# Recognition of a Brix domain protein by a helical minibinder

A surface that mixes hydrophobic side chains with acids, hydroxyls and exposed backbone poses a double problem: a partner must cover the nonpolar groups while compensating the polar ones for the water they lose. The probable Brix domain-containing ribosomal biogenesis protein from Sulfolobaceae presented such a site, assembled from strands, a stretch of helix and several loops.

Target sequence: MLTRRIEIILTSSRDASARTRSFLNELEIIIPNSLKINRGRRSLDEVFSLAYRLGASSVLLVLTDKGNPSKLELYSISHNIVNLEYKLKIESLSLISDVKLKKAPRLPCIDKFECTELTGFLSSLNLLRFSKCRSFMDLLKQGSSCEIIFKDLKGEKLNPKMRLSICST

Starting minibinder, 70 residues: MKEYDFDKPDEYEEFIDELGRRYRRWLRRNGLDNPTRRRRFQRTLAELRGFSIEERRRAKEILKKIANFL

Folding the sequences together gives this model.
């Protein structure tokens, strides 16, 4: 059995809903070299320590509000330094689990790309991909937000579908 | 940005070098220049350098958009 390199830890806030846990499962399929961990009782510092011990260089945290995934926070981990690099609001979300029996978008490549402001976010998640594609994604600008739609190799739409915006500070 | 012919290997390599330079400047401008971000993007650049001619043609407009953003 080949050892898989884990680069990105996916987890939630402590109060994660069932829907947030479903979203994390779907993200683990989409994001190459990622591992979902249950938050449990861990503090955020304990999550970062675990991620570092596992050799991961990023943590993607999904926050819950009123039972729904509400925000994405992307942290980088480098030599005793943890930086929050992106904070995104989830404006809308439709999961694979919401529509049942849909296939998941594995190894997506970028097909349409209007949301250049997310270039760094995609790069950090190993999603700035253009070859060895098993599915596709479009990043379509909608006002100040970015809609992400996945498609199979035939161009038929898959889930999840999400609309994201960068949180101002 | 000068126009690059992605069908010519030497011009494609020159474009990828310019993309890398733009990314590093963008990181510095935004206070995000750290080893994790540099390493991730360098890996992406290495993959891009290995593209076949068909892959270069498919990615051309997206890569130009990224370069112009950076």
């Amino acid at each position: 059995m080949l050892t898989r390199r884990i680069e990105i830890i996916l987890t939630s806030s402590r109060d994660a809903s069932a829907r947030t846990r479903s979203f994390l499962n779907e993200l683990e399929i989409i994001i190459p070299n990622s591992l979902k961990i249950n938050r449990g009782r861990r503090s955020l510092d304990e999550v970062f320590s675990l991620a570092y011990r596992l050799g991961a260089s990023s943590v993607l945290l999904v926050l819950t509000d009123k039972g729904n995934p509400s925000k994405l926070e992307l942290y980088s981990i480098s030599h005793n330094i943890v930086n929050l690099e992106y904070k995104l609001k989830i404006e809308s979300l439709s999961l694979i689990s919401d529509v049942k029996l849909k296939k998941a978008p594995r190894l997506p490549c970028i097909d349409k790309f209007e949301c250049t402001e997310l270039t760094g976010f995609l790069s950090s998640l190993n999603l700035l991909r253009f070859s060895k594609c098993r599915s596709f994604m479009d990043l379509l600008k909608q006002g100040s937000s970015c809609e992400i739609i996945f498609k199979d190799l035939k161009g038929e739409k898959l889930n999840p579908k999400m609309r994201l915006s960068i949180c101002s500070t | 940005m000068k126009e690059y012919d992605f069908d010519k290997p030497d011009e494609y390599e020159e474009f990828i070098d310019e993309l890398g330079r733009r990314y590093r400047r963008w990181l510095r401008r935004n206070g995000l220049d750290n080893p994790t971000r540099r390493r991730r993007f360098q890996r992406t650049l290495a993959e891009l350098r290995g593209f076949s001619i068909e892959e270069r043609r498919r990615a051309k407009e997206i890569l130009k958009k990224i370069a112009n953003f950076l």

All structures and all shifts in binding described here were computed, and none was checked by experiment. Each round made one change to the reference, the best design up to that point.

## Round 1: p.Phe69Arg

Relative to the starting reference, p.Phe69Arg weakened the predicted interaction. In the binder's third helix, Phe69 had rested against target Thr116, Glu117 and Thr119. Arginine retained only Thr116 and formed no salt bridge with Glu117, suggesting that a broad ring suited this patch better than a complementary charge.

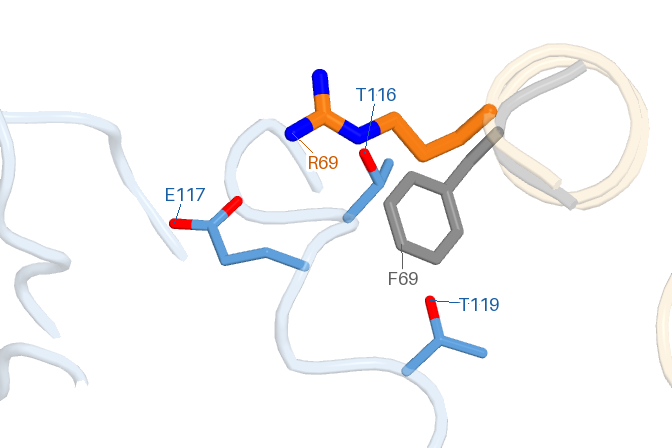
The p.Phe69Arg change beside target Thr116, Glu117 and Thr119, with the old side chain gray, the new one orange and target residues blue. Only one of the repeated predictions is pictured each time, with dashes for its possible hydrogen bonds; the discussion ignores those that don't recur across predictions.

## Round 2: p.Ile62Arg

For p.Ile62Arg, the computed result was a large decrease in binding. Ile62, also in the third helix, had nestled among target Ile110, Asp111, Phe113 and Phe130. Arginine kept the first two and hydrogen-bonded to the Ile110 backbone, but left both phenylalanines. The new bond apparently could not repay the lost hydrophobic contact.

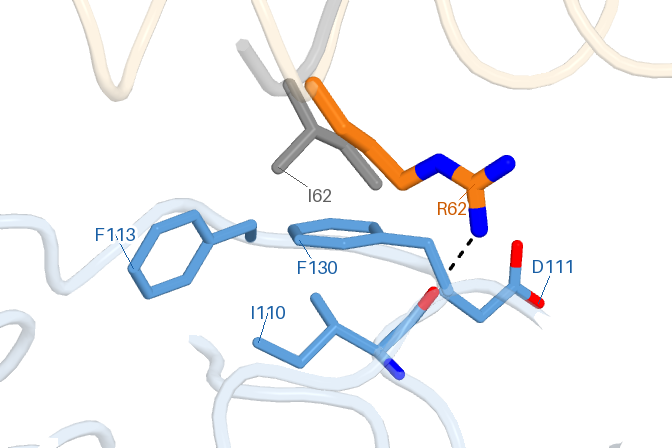
The p.Ile62Arg change among target Ile110, Asp111, Phe113 and Phe130.

## Round 3: p.Lys65Leu

The p.Lys65Leu change amounted to a predicted loss for binding. Lys65 had donated a hydrogen bond from the third helix to the backbone of target Phe113. Leucine, whose side chain has no donor, only grazed target Phe113 and Thr116, probably offering too little in exchange.

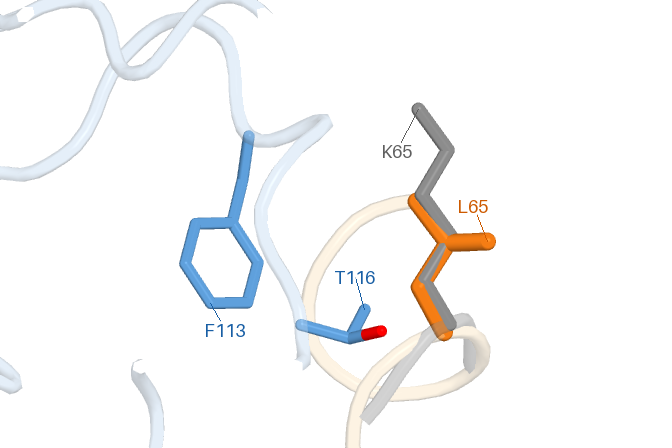
The p.Lys65Leu change near target Phe113 and Thr116.

## Round 4: p.Arg40Lys

The p.Arg40Lys variant was expected to bind far more tightly, and it became the reference. From the second helix, Arg40 had engaged target Glu7, Ser57, Ser58 and Ser124. Lysine preserved the Glu7 salt bridge and the Ser124 contacts, gave up hydrogen bonds to Ser57, Ser58 and the Glu7 backbone, and gained one to target Asn126. Binder Leu32 also met target Tyr86. The compact ammonium group may have let the binder settle better than the wide guanidinium had.

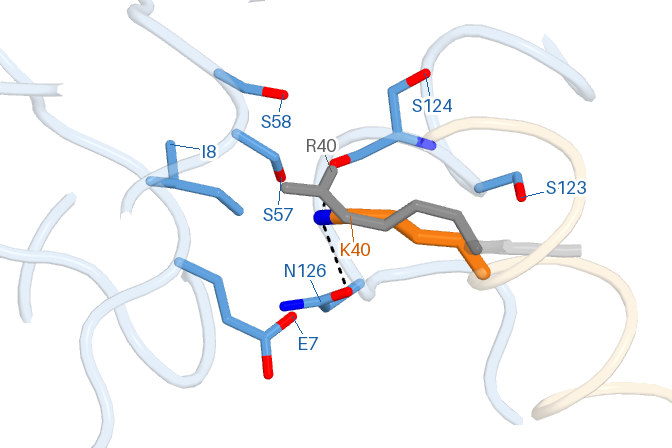
The p.Arg40Lys change with target Glu7, Ser57, Ser58, Ser124 and Asn126.

## Round 5: p.Thr44Ser

With p.Thr44Ser, modelled target engagement fell far below that of the reference. Thr44, in the second helix, had only brushed target Leu128, and serine made no lasting contact. Other interactions lapsed, including binder Leu32 with target Tyr86 and binder Arg43 with target Asn126. Threonine's methyl group may have helped seat the helix, since its direct contact hardly explained so large a loss.

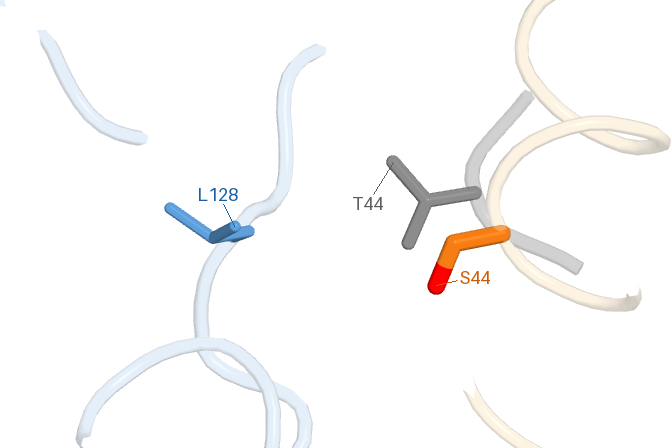
The p.Thr44Ser change beside target Leu128.

## Round 6: p.Ile62Gly

When introduced into the reference, p.Ile62Gly severely impaired predicted binding. Isoleucine's contacts with target Ile110, Phe113 and Phe130 dwindled to a marginal approach to Phe113. Like arginine, glycine withdrew hydrophobic surface from the aromatic rings, and its flexibility may also have loosened the helix.

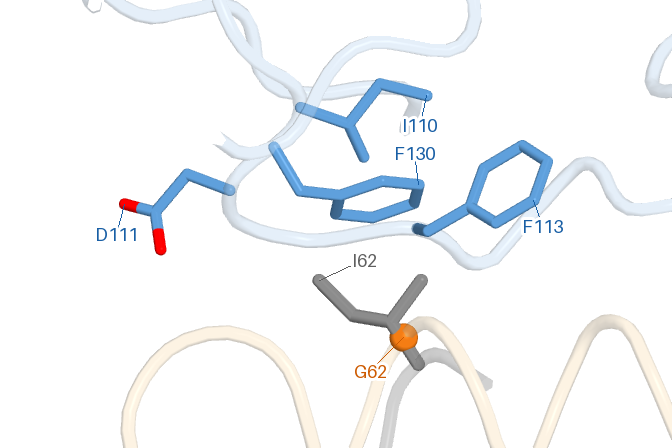
The p.Ile62Gly change among target Ile110, Asp111, Phe113 and Phe130.

## Round 7: p.Glu47Arg

Compared with the reference, p.Glu47Arg made the computed interaction much weaker. Glu47, in the second helix, had hydrogen-bonded to target Ser131, whereas arginine merely skimmed target Asn126. Binder Trp26 also parted from target Gly120, and binder Leu32 from target Glu85 and Tyr86. Replacing an acceptor with a long cationic donor seemed to disturb the wider fit.

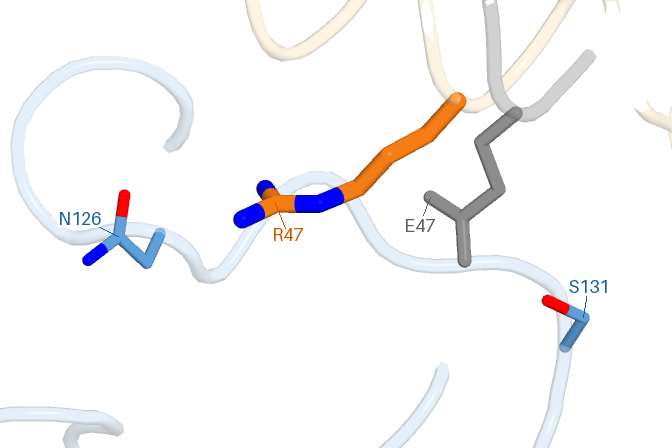
The p.Glu47Arg change near target Asn126 and Ser131.

## Round 8: p.Pro35Ala

The prediction for p.Pro35Ala was a decrease in binding. Pro35, at the start of the second helix, had lightly touched target Ser78, and alanine found no stable partner. Binder Trp26 lost target Gly120, and binder Leu32 lost target Tyr86. Proline's constrained backbone may have helped orient the helix and the preceding loop.

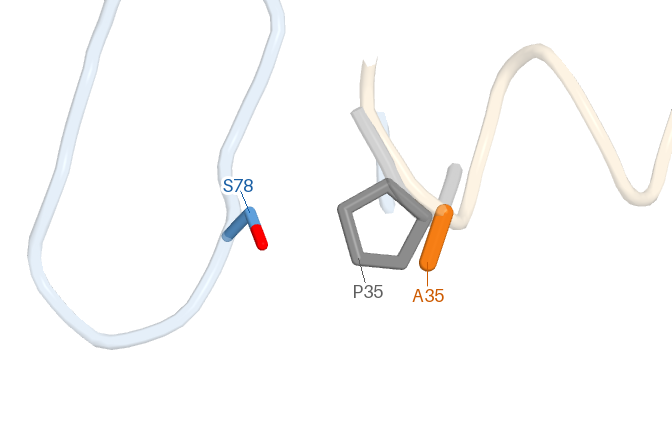
The p.Pro35Ala change beside target Ser78.

## Round 9: p.Phe69Tyr

The p.Phe69Tyr change was essentially neutral for predicted binding and was not retained. Tyrosine lay against target Thr116 and Glu117 just as phenylalanine had, so the ring appeared to supply the useful contact, with little help from the hydroxyl.

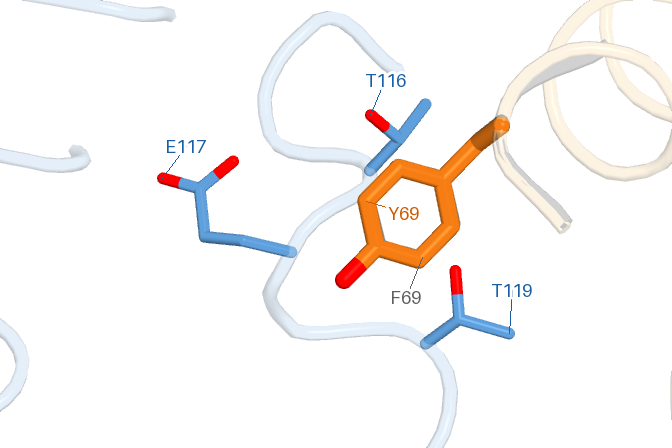
The p.Phe69Tyr change with target Thr116, Glu117 and Thr119.

## Round 10: p.Arg43Tyr

The p.Arg43Tyr variant was expected to bind far less tightly than the reference. Arg43, in the second helix, had formed a salt bridge with target Glu7 and a hydrogen bond with target Asn126, and tyrosine kept neither. Binder Leu32, Arg37 and Lys65 also lost contacts with target Tyr86, Ser124 and Phe113, respectively. The penalty could therefore have been local or dispersed.

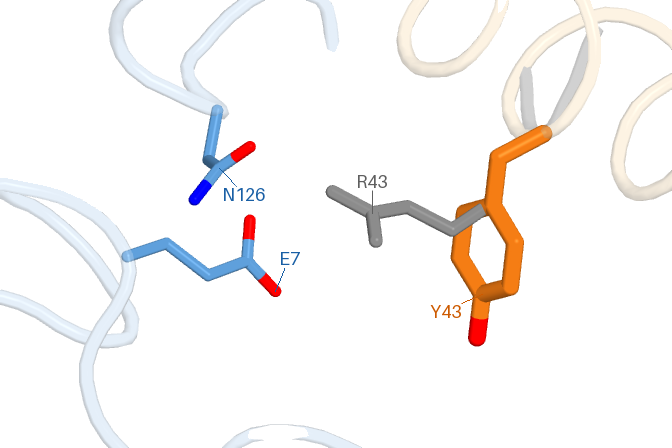
The p.Arg43Tyr change near target Glu7 and Asn126.

## Round 11: p.Arg43Asn

With p.Arg43Asn, modelled engagement was comparable to that of the reference, which stayed in place. Asparagine also gave up target Glu7 and Asn126, but spared the contacts elsewhere. Arginine's bonds thus seemed dispensable, and the tyrosine penalty more likely arose from the wider disturbance.

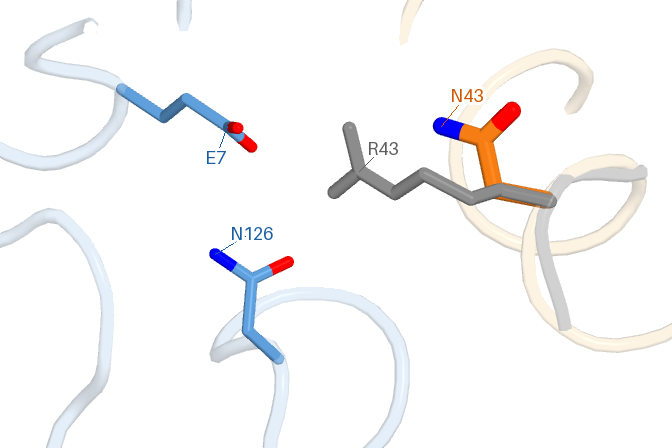
The p.Arg43Asn change near target Glu7 and Asn126.

## Round 12: p.Arg37Asn

Introducing p.Arg37Asn improved predicted binding, and it joined p.Arg40Lys in a new reference. In the second helix, Arg37 had formed a salt bridge with target Glu85 and had both touched and hydrogen-bonded to target Ser124. The shorter, neutral asparagine hydrogen-bonded to both.

Binder Phe41 now reached target Leu128, while binder Lys40 exchanged target Glu7 and Asn126 for Ser58, and binder Lys65 released target Phe113. A better fit of the helix may have outweighed the lost ion pairs.

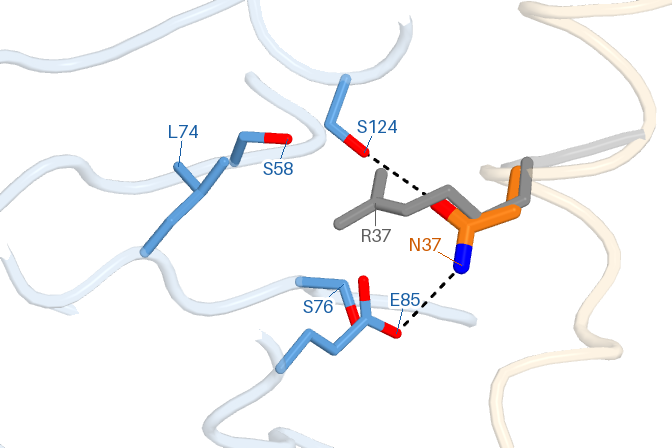
The p.Arg37Asn change with target Ser58, Leu74, Ser76, Glu85 and Ser124.

## Round 13: p.Phe69Tyr

Relative to the new reference, p.Phe69Tyr made the predicted interaction neither stronger nor weaker. Either ring again covered target Thr116 and Glu117, and phenylalanine was kept.

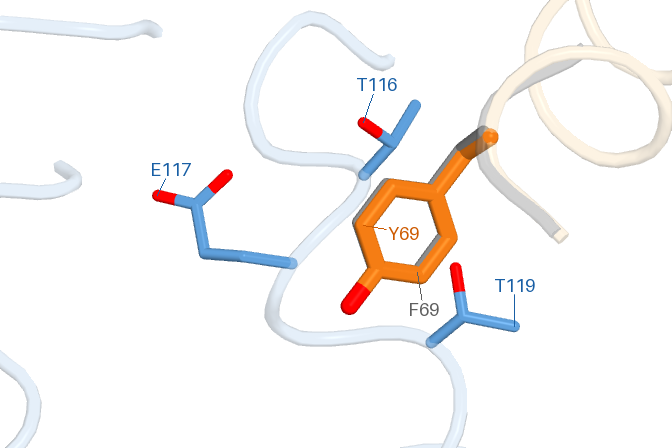
The p.Phe69Tyr change beside target Thr116, Glu117 and Thr119.

## Round 14: p.Glu55Gln

For p.Glu55Gln, computed binding increased, and the change was carried forward. Acid and amide alike made only glancing contact from the third helix to target Ser131, so direct contacts did not explain the gain.

Elsewhere, binder Tyr23 met target Gly120, binder Lys40 met target Ser123, and binder Thr44 hydrogen-bonded to the backbone of target Leu128. Lys40 released target Ser58, and binder Ile62 left target Ile110 and Asp111. Removing the charge may have shifted how the binder sat.

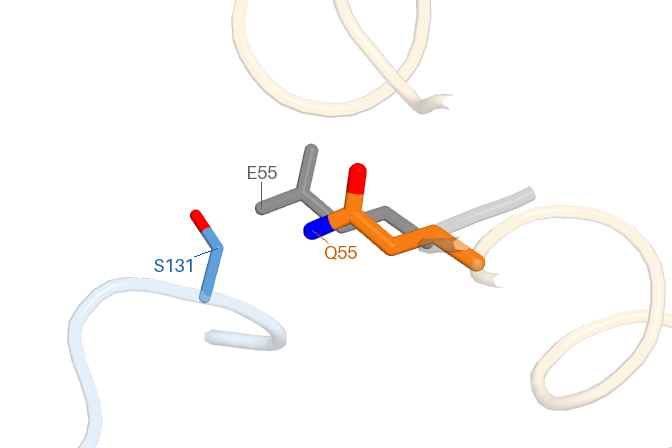
The p.Glu55Gln change beside target Ser131.

## Round 15: p.Lys40Phe

The p.Lys40Phe change made little difference to predicted binding and was not adopted. Phenylalanine lost lysine's hydrogen bond to the backbone of target Ser124, but lay along target Ser123, Ser124 and Asn126. New contacts, including binder Leu63 with target Phe130, may have compensated. A positive charge appeared unnecessary here in this background.

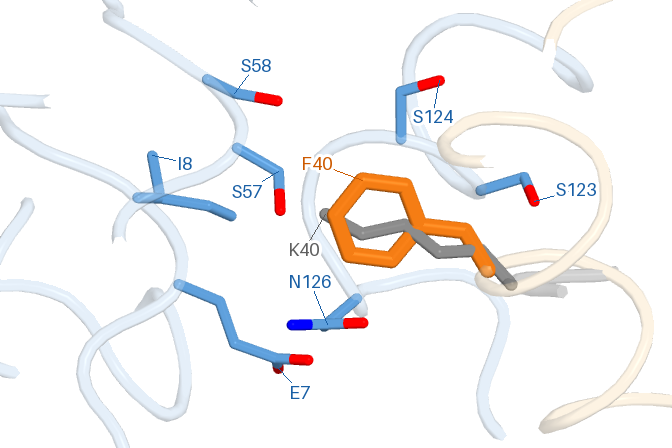
The p.Lys40Phe change with target Glu7, Ser123, Ser124 and Asn126.

## Round 16: p.Arg43Tyr

The p.Arg43Tyr variant was expected to bind about as well as the reference, which was retained. Tyrosine again forfeited the bonds to target Glu7 and Asn126, only grazing the former, but the sole loss elsewhere was between binder Lys40 and target Ser123. With Asn37 and Gln55 present, the binder apparently accommodated a ring that had been costly in round 10.

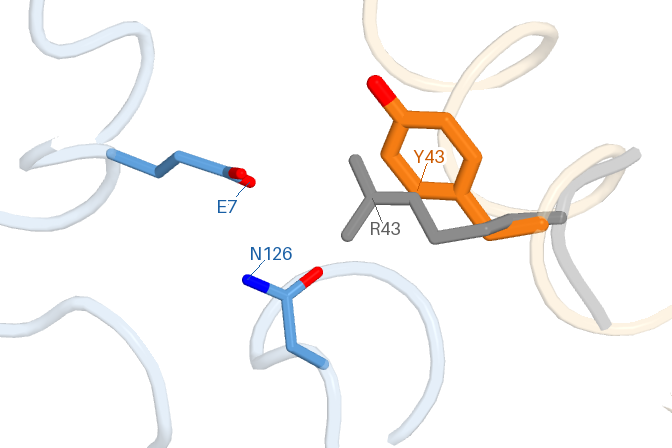
The p.Arg43Tyr change beside target Glu7 and Asn126.

## Round 17: p.Glu47Arg

The effect of p.Glu47Arg was to reduce modelled engagement. In this reference, Glu47 lay against target Phe130 and Ser131, hydrogen-bonding to the backbone of both and to the serine side chain. Arginine held none of these contacts, and binder Thr44 lost its bond to target Leu128. The loop probably offered donors that a guanidinium group could not satisfy.

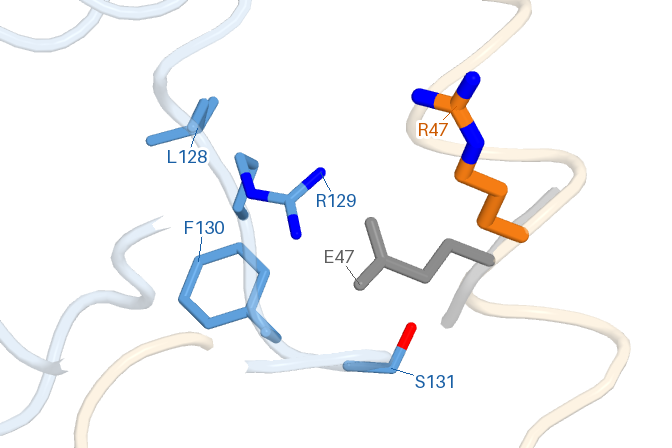
The p.Glu47Arg change along target Leu128, Arg129, Phe130 and Ser131.

## Round 18: p.Glu47Ser

When introduced, p.Glu47Ser had no appreciable effect on predicted binding, and glutamate was kept. Serine lost the backbone bonds but still hydrogen-bonded to target Ser131. A small polar group apparently sufficed, suggesting that arginine's penalty involved its own bulk or charge, or the loss of that serine bond.

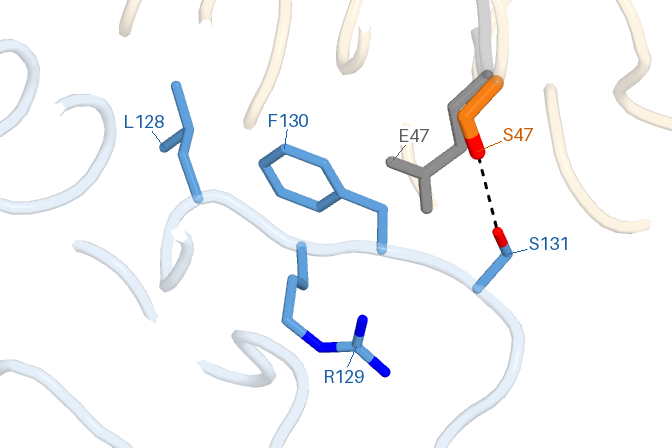
The p.Glu47Ser change along target Leu128, Arg129, Phe130 and Ser131.

## The design with p.Arg37Asn + p.Arg40Lys + p.Glu55Gln

The best design overall carried p.Arg37Asn + p.Arg40Lys + p.Glu55Gln. It was predicted to bind far better than the starting design, through a confidently modelled interface.

Final sequence: MKEYDFDKPDEYEEFIDELGRRYRRWLRRNGLDNPTNRRKFQRTLAELRGFSIEQRRRAKEILKKIANFL

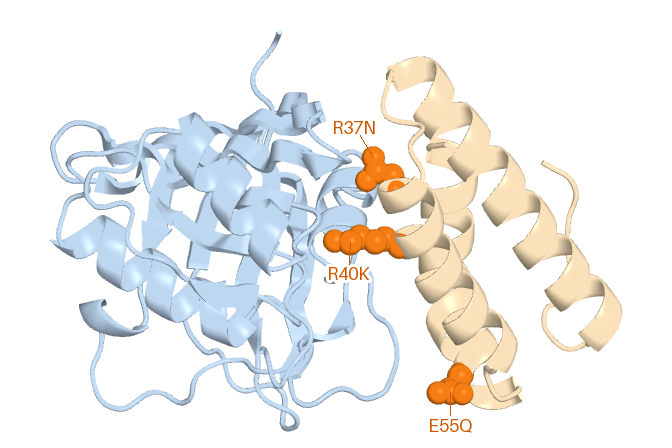
The whole final complex, with the target pale blue, the binder pale orange and the side chains from p.Arg37Asn + p.Arg40Lys + p.Glu55Gln as orange spheres.

## What the site asked of a binder

The predictions favored hydrophobic cover for target Phe113, Leu128 and Phe130, supplied by binder Phe41, Thr44, Leu48, Phe51, Ile62 and Ile66. Of these, only Thr44 and Ile62 were varied, and both were strongly preferred to their replacements. Binder position 69 favored an aromatic ring against target Thr116 and Glu117. Binder Tyr23 and Trp26 covered target Gly120, and binder Leu32 met target Glu85 and Tyr86, though none was tested by substitution.

At the binder's polar positions, fit seemed to matter more than ion pairing. The models favored asparagine at 37 between target Glu85 and Ser124, lysine or phenylalanine at 40 along target Ser123 and Ser124, glutamate or serine at 47 facing target Ser131, and glutamine over glutamate at 55. Position 43 could do without its salt bridge, although its tolerance of tyrosine depended on the background.

The predictions disfavored arginine at binder positions 37, 40, 47, 62 and 69, along with glycine at 62 and leucine at 65. They also argued against trimming Pro35 to alanine or Thr44 to serine, two residues whose faint contacts at the time of testing understated their computed importance.